Side-chain replacements in a nanobody against a Corynebacterium haloacid dehalogenase superfamily protein

The target was a Corynebacterium protein of the haloacid dehalogenase superfamily (subfamily IA, variant 3, with DD or ED in its third motif).

Target sequence: MTALLFDLFGVLLTERTDAGRRRVERAIGADESMWPIYEELRPAYNVGDVSDERFWRQVQFRAGLDPIDIPEAVAADWESTSAEDPAMVALVRELIDARVRLGLLTNIPAGLAKQVRAKHGWIDSFDAVTMSCDIGVAKPDPRAFAVAAAALHAGPKELIYVDADPVNVAAANEAGWKAVLFTGPESVRKVLP

Starting nanobody, numbered sequentially along its chain: EVQLVESGGGLVQAGGSLRLSCAASGFTGDPLFPTWYRQAPGKEREWVAAIVLDDITFYADSVKGRFTISRDNSKNTVYLQMNSLKPEDTAVYYCNVRALGPRGSLEPYWGQGTQVTVSS

Folding the sequences together gives this model.
Amino acid sequence: MTALLFDLFGVLLTERTDAGRRRVERAIGADESMWPIYEELRPAYNVGDVSDERFWRQVQFRAGLDPIDIPEAVAADWESTSAEDPAMVALVRELIDARVRLGLLTNIPAGLAKQVRAKHGWIDSFDAVTMSCDIGVAKPDPRAFAVAAAALHAGPKELIYVDADPVNVAAANEAGWKAVLFTGPESVRKVLP
Amino acid sequence: EVQLVESGGGLVQAGGSLRLSCAASGFTGDPLFPTWYRQAPGKEREWVAAIVLDDITFYADSVKGRFTISRDNSKNTVYLQMNSLKPEDTAVYYCNVRALGPRGSLEPYWGQGTQVTVSS
């Protein structure tokens, strides 16, 4: 039976909205010019190479900001990315009830990972949860897909990976895993047996 | 008790070979993503080689073609065959694995390391 491996942000949880971006900007006293700096620094944070504090101090330093309230920055960042997609959560619950092997593969820093799991209890019903902060590698690195598949005991013919980011979909396919671009619940239903 | 024990390190002349072993015991499920790391004096730890699903292998560019990672599940042991050794391969070599924890998250486990010294 085929296992389904899901991305989190942009698939099961919504992507950050414009309002969510403004919330983070306000929390740290920045404007939109912070985002290229944020994105440049995020990969090390996602794989556990830097703490919450070091990540936000680096953003502060590179963006020329006054001292920021780190707990507030972390909270704003998390809250702007933690809303559920109701249609997809409903689909995941259907898949759990049908006993489909389910995995999660997400780029996420350790602090946010703990909060996301606490807030979204349905994650505990997944057979394997692979977070970049736990394994020290992140998508689109081919090691990330292989580890997540191994945690599900799934080979290339037994797994379908679903991600909203075409870079990750391309990387997974290039690494030998079947991956499909997420465009909504129907894009998942089309690959179910 | 969960344990990872590395062995096979030692002193070897440049151009020589060594085979490192990492024996796992006490795990309730299969250890996943066996990975060899190394740390030379005064340098940061770097990954060297990894194996997933018993047959999907990854190598750092600095060792590709010279090192081979393999796994024997009957002995719960991961090997690193190191050929054509160079002085710059001198380091403490660590194995790392991940295993599923109680909530389905992967948890890392580290061995204590084995010294490899390559003399010129």

Every structure and every effect on binding described here was computed rather than measured.

The first mutant changed the binder's Phe33 to Leu, in CDR1, and its predicted affinity rose. The ring had rested against the target's Arg143 and Val147, whereas leucine reached only Val147. Elsewhere the binder's Arg103 gained packing against the target's Asp124, but other contacts were lost, so the interface offered no clear reason for the gain. This mutant became the working design.

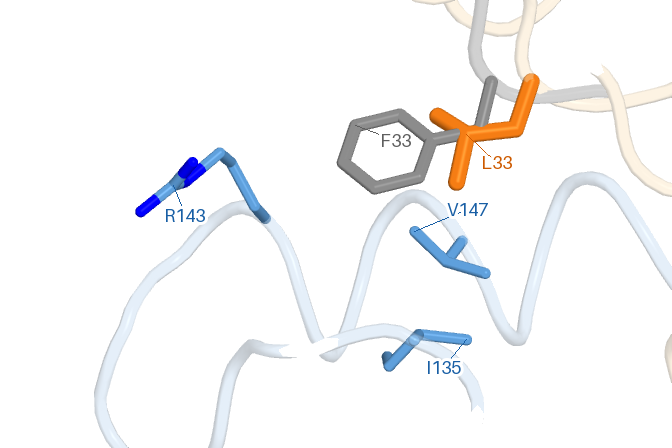
Phe33 to Leu beside the target's Ile135, Arg143 and Val147, with the old side chain gray, the new one orange and target residues blue. Each close-up shows one of several predicted models, with close polar atoms joined by dashes; the text follows the consensus of the predictions, so the two can differ.

For this binder, Leu32 to Val in CDR1 with Phe58 to Tyr in CDR2 was predicted to hinder binding severely. Leu32 had touched the target's Ala151, and Phe58 had covered its helical Pro142, Arg143 and Ala146. The mutant could not be placed reliably on the target. Either valine's shorter reach or tyrosine's added hydroxyl might have been responsible.

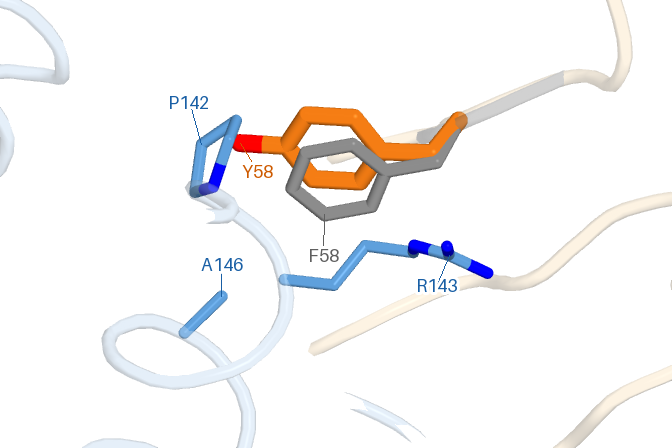
Phe58 to Tyr, laid onto the earlier pose, with the target's Pro142, Arg143 and Ala146.

Changing the binder's Leu33 to Asn strongly disfavored the modelled complex. Leucine had leaned on the target's Val147, and with asparagine no dependable arrangement emerged. A polar amide was probably a poor partner for that nonpolar surface.

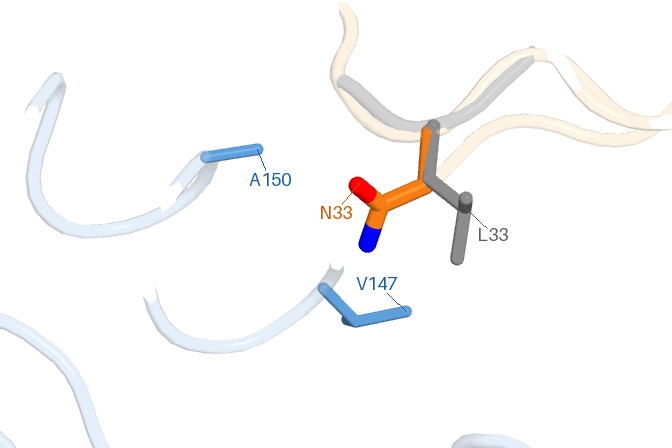
Leu33 to Asn, laid onto the earlier pose, with the target's Val147 and Ala150.

When the binder carried Leu53 to Val in CDR2, with Arg98 to Lys and Arg103 to Leu in CDR3, its predicted affinity held steady. Val53 still met the target's Ala150. Lys98 stayed against the target's Ile135 but lost arginine's hydrogen bond to the Asp134 backbone. Leu103 gave up the target's Asp124 and packed against its Arg117, keeping a backbone hydrogen bond while removing a close approach of like charges. Gains and losses may have cancelled, and the working design was unchanged.

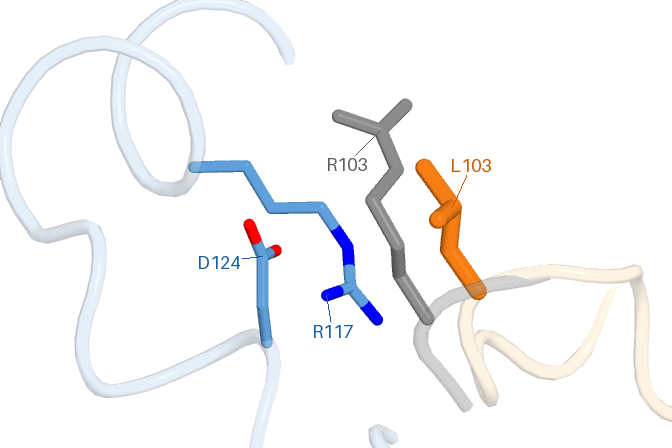
Arg103 to Leu, with the target's Arg117 and Asp124.

In the binder, Leu33 to Met together with Ser105 to Leu in CDR3 was computed to hinder binding badly. Leu33 had contacted the target's Val147, while Ser105 only grazed its Val129. Leucine might have crowded that strand, but without a trustworthy complex or separate mutants neither replacement could be blamed.

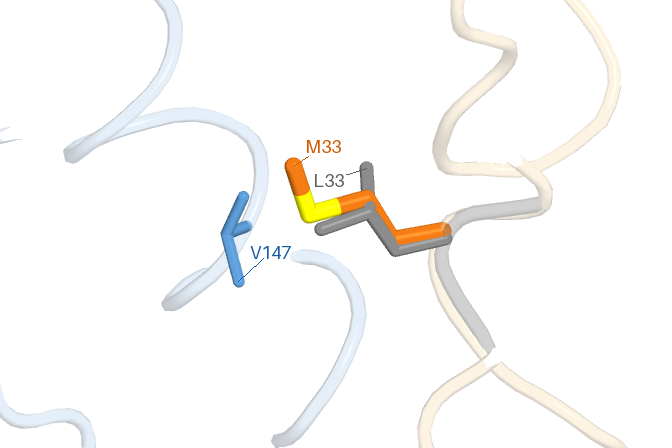
Leu33 to Met, laid onto the earlier pose, with the target's Val147.

The binder's Leu53 to Val, now alone, was predicted to disfavor complex formation heavily. Leucine had sat against the target's Ala150, and the mutant found no convincing position. The same valine had been tolerated alongside the replacements at 98 and 103, a dependence on context that the contacts did not explain.

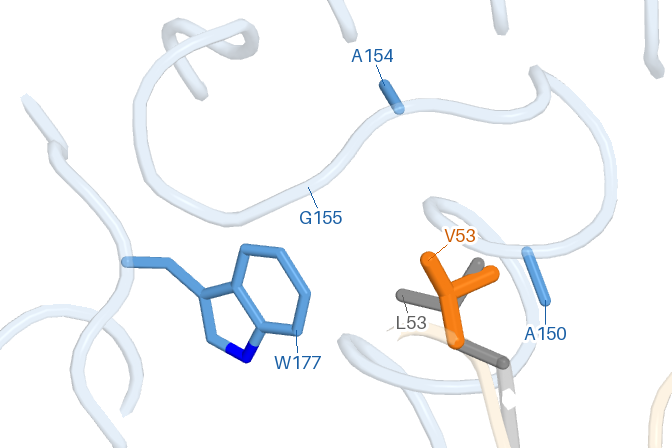
Leu53 to Val, with the target's Ala150, Ala154, Gly155 and Trp177.

With Leu32 to Ile in CDR1 and Ala99 to Val in CDR3, the binder's expected affinity rose. Ile32 kept leucine's contact with the target's Ala151 and added Ala150, while position 99 made no lasting contact before or after. Fuller coverage of the helix was a plausible cause, though an indirect contribution from Val99 could not be excluded. Both were carried forward.

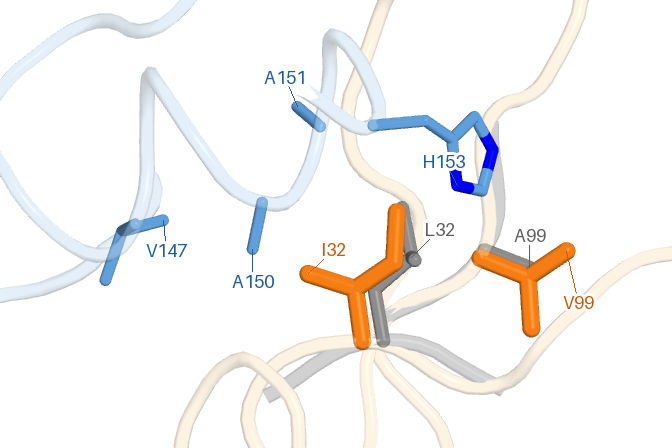
Leu32 to Ile and Ala99 to Val, with the target's Val147, Ala150, Ala151 and His153.

For this binder, the reversion of Leu33 to Phe helped predicted binding and was kept. The ring retained the target's Val147 and regained Arg143. The binder's Arg98 also recovered a hydrogen bond to the backbone of the target's Ile135, against which the binder's Leu106 packed again. Since the opposite replacement had helped earlier, the preference at 33 seemed to depend on the residues at 32 and 99.

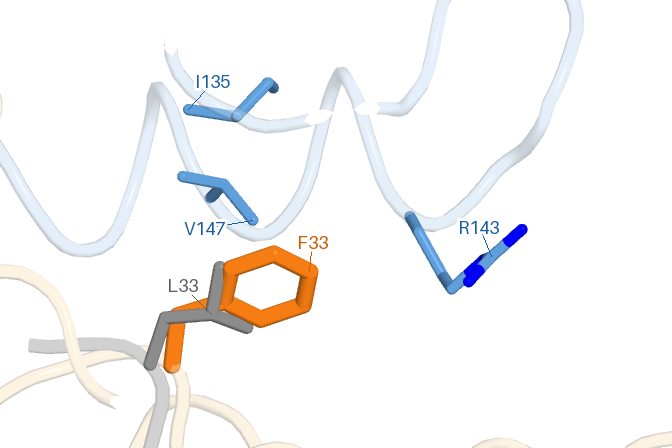
Leu33 to Phe, with the target's Ile135, Arg143 and Val147.

Leu53 to Gly in CDR2, with Ser105 to Gly and Leu106 to Phe in CDR3, favored the computed complex. Gly53 only brushed the target's Ala150, where leucine had packed, and Gly105 remained as peripheral as serine. Phe106 kept leucine's contacts with the target's Thr130, Ile135 and Ala151 and extended to Val147. The binder's Phe33 and Val52 also picked up the target's Ile135 and Val147, respectively. The hydrophobic patch may have been better filled, though no single replacement could take the credit. All three entered the working design.

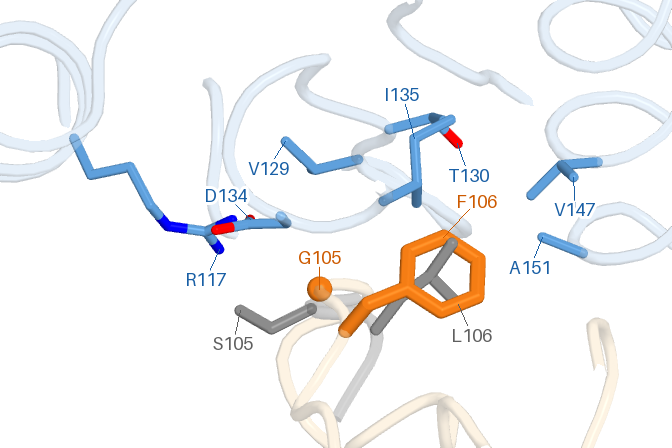
Leu106 to Phe and Ser105 to Gly, with target residues including Val129, Thr130, Ile135, Val147 and Ala151.

When the binder carried Phe58 to Ile, its predicted affinity fell sharply. The ring had spanned the target's Pro142, Arg143 and Ala146, and the mutant gave no reliable complex. A shorter, branched side chain probably could not substitute for that flat face.

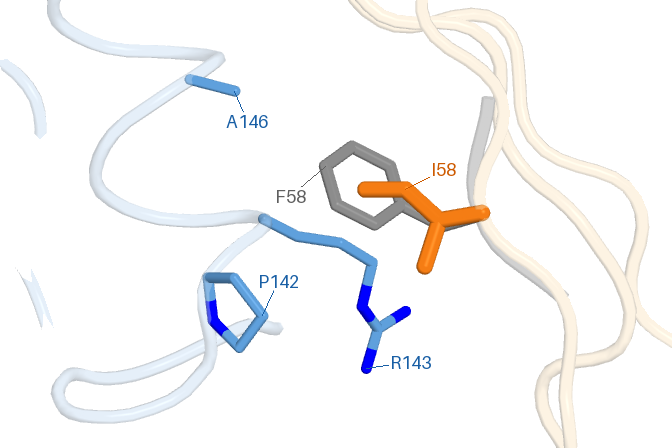
Phe58 to Ile, laid onto the earlier pose, with the target's Pro142, Arg143 and Ala146.

In the binder's CDR1, Pro34 to Met was predicted to help binding and was adopted. Neither residue touched the target consistently, and the binder's Phe33 actually lost contact with the target's Arg143. The contacts did not account for the gain, though removing proline might have let the loop settle differently.

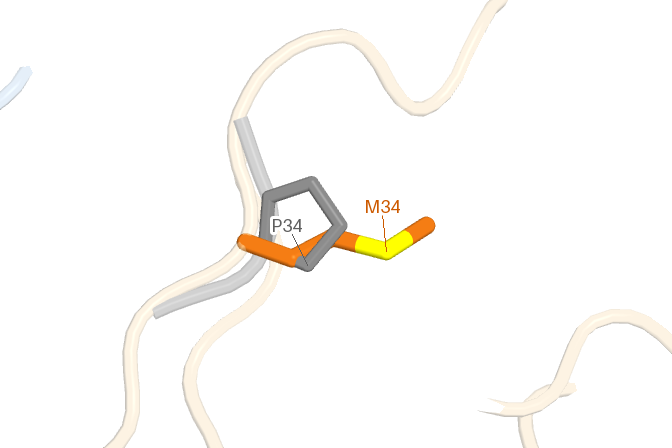
Pro34 to Met, with no target residue near enough to be drawn.

Asp54 to Glu, in the binder's CDR2, left modelled complex formation about the same and was not kept. Neither side chain engaged the target steadily, so a longer one of the same charge presumably had little to alter.

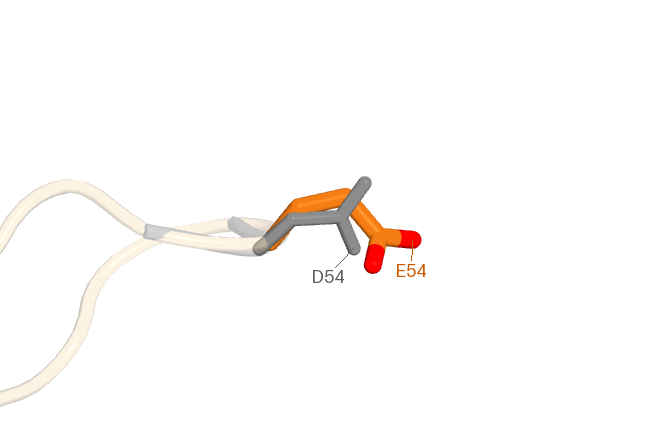
Asp54 to Glu, with no target residue near enough to be drawn.

With Arg103 to Thr, the binder's computed affinity held roughly steady. A salt bridge to the target's Asp124 disappeared, and the threonine's backbone hydrogen-bonded to the target's Arg117. Either the exchange was even or the salt bridge had been worth little. Arginine stayed.

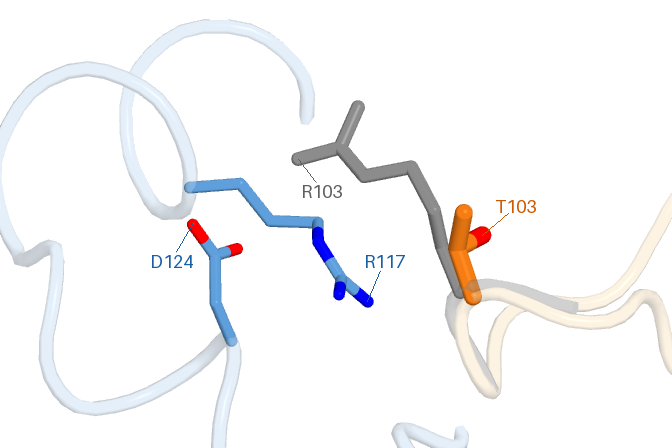
Arg103 to Thr, with the target's Arg117 and Asp124.

For this binder, Phe33 to Trp with Leu100 to Val in CDR3 greatly hindered predicted binding. Phe33 had lain against the target's Ile135, Val137 and Val147. Tryptophan kept Val147 but traded the other packing for contact with Arg143 and a hydrogen bond to the Ile135 backbone. Val100, like leucine, met the target's Ala151. The bulkier indole may have fitted the patch poorly, but its effect was not separated from valine's.

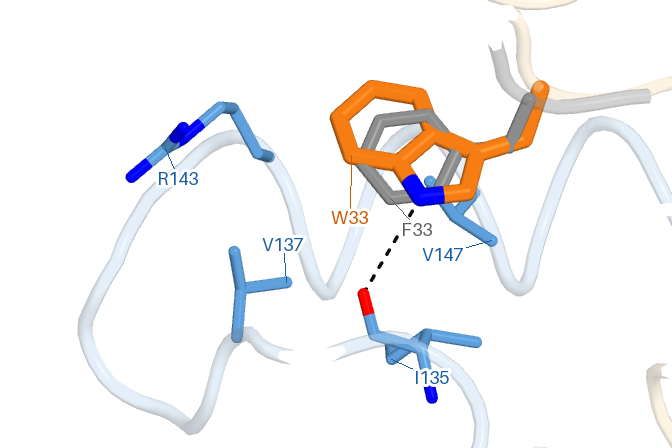
Phe33 to Trp, with the target's Ile135, Val137, Arg143 and Val147.

Val52 to Thr, in the binder's CDR2, was predicted to leave complex formation largely unaffected. Threonine, similar in shape but more polar, kept the target's Ala146 and lost Val147. New contacts elsewhere, including a hydrogen bond from the binder's Asp30 to the target's His153, may have compensated. Valine was retained.

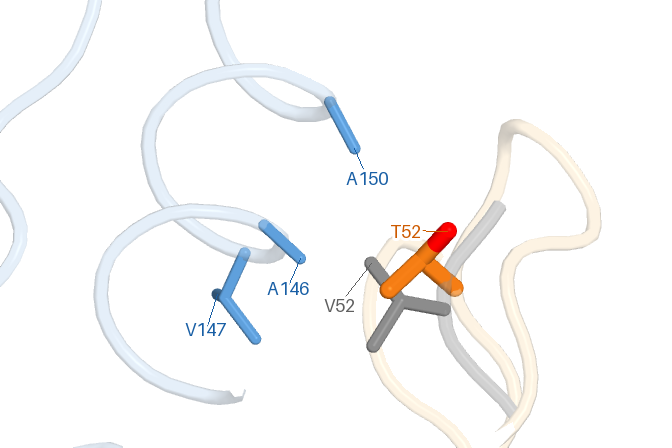
Val52 to Thr, with the target's Ala146, Val147 and Ala150.

When the binder carried the reversion Phe106 to Leu, its expected affinity hardly moved. Leucine held the target's Ile135 but lost Thr130, Val147 and Ala151, while the binder's Ile32 picked up Ala151. Phenylalanine stayed, but the ring appeared dispensable here, which cautioned against crediting it alone for the earlier gain.

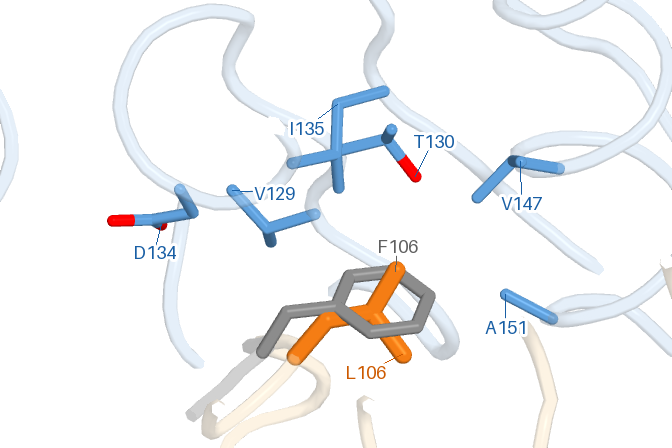
Phe106 to Leu, with target residues including Thr130, Ile135, Val147 and Ala151.

The best design overall carried Leu32 to Ile, Pro34 to Met, Leu53 to Gly, Ala99 to Val, Ser105 to Gly and Leu106 to Phe. It was predicted to bind far better than the starting nanobody, and its interface was modelled with confidence.

Final sequence: EVQLVESGGGLVQAGGSLRLSCAASGFTGDPIFMTWYRQAPGKEREWVAAIVGDDITFYADSVKGRFTISRDNSKNTVYLQMNSLKPEDTAVYYCNVRVLGPRGGFEPYWGQGTQVTVSS

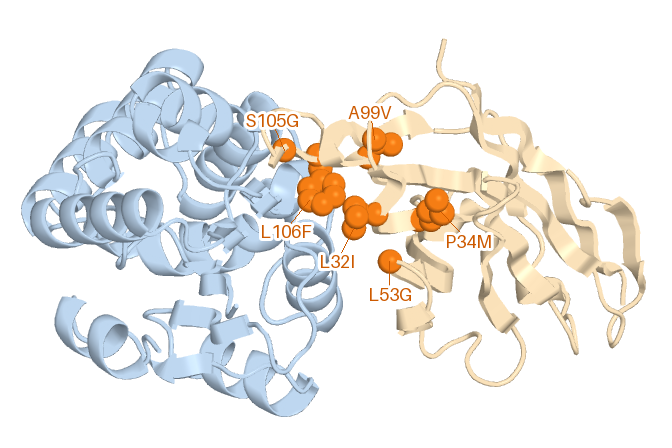
The whole final complex, with the target pale blue, the binder pale orange and side chains that differ from the start as orange spheres.

The predictions favored a binder that covered the target's Ile135, Val137 and helical face from Pro142 to Ala151 with nonpolar side chains. That meant phenylalanine at binder position 58 and, once Ile32 and Val99 were present, at 33. These were supported by the binder's Ile32, Leu100 and framework Trp47, with valine or threonine at 52 and phenylalanine or leucine at 106. The binder's Arg98 and Gly104 added hydrogen bonds to the target's backbone, though neither was tested alone. Position 103 did not need a charge, methionine was preferred to proline at 34, and glycines were accepted at 53 and 105.

The predictions argued against asparagine at binder position 33, isoleucine at 58 and valine introduced alone at 53. Methionine or tryptophan at 33 and tyrosine at 58 were also suspect, but each had been tried only alongside another replacement.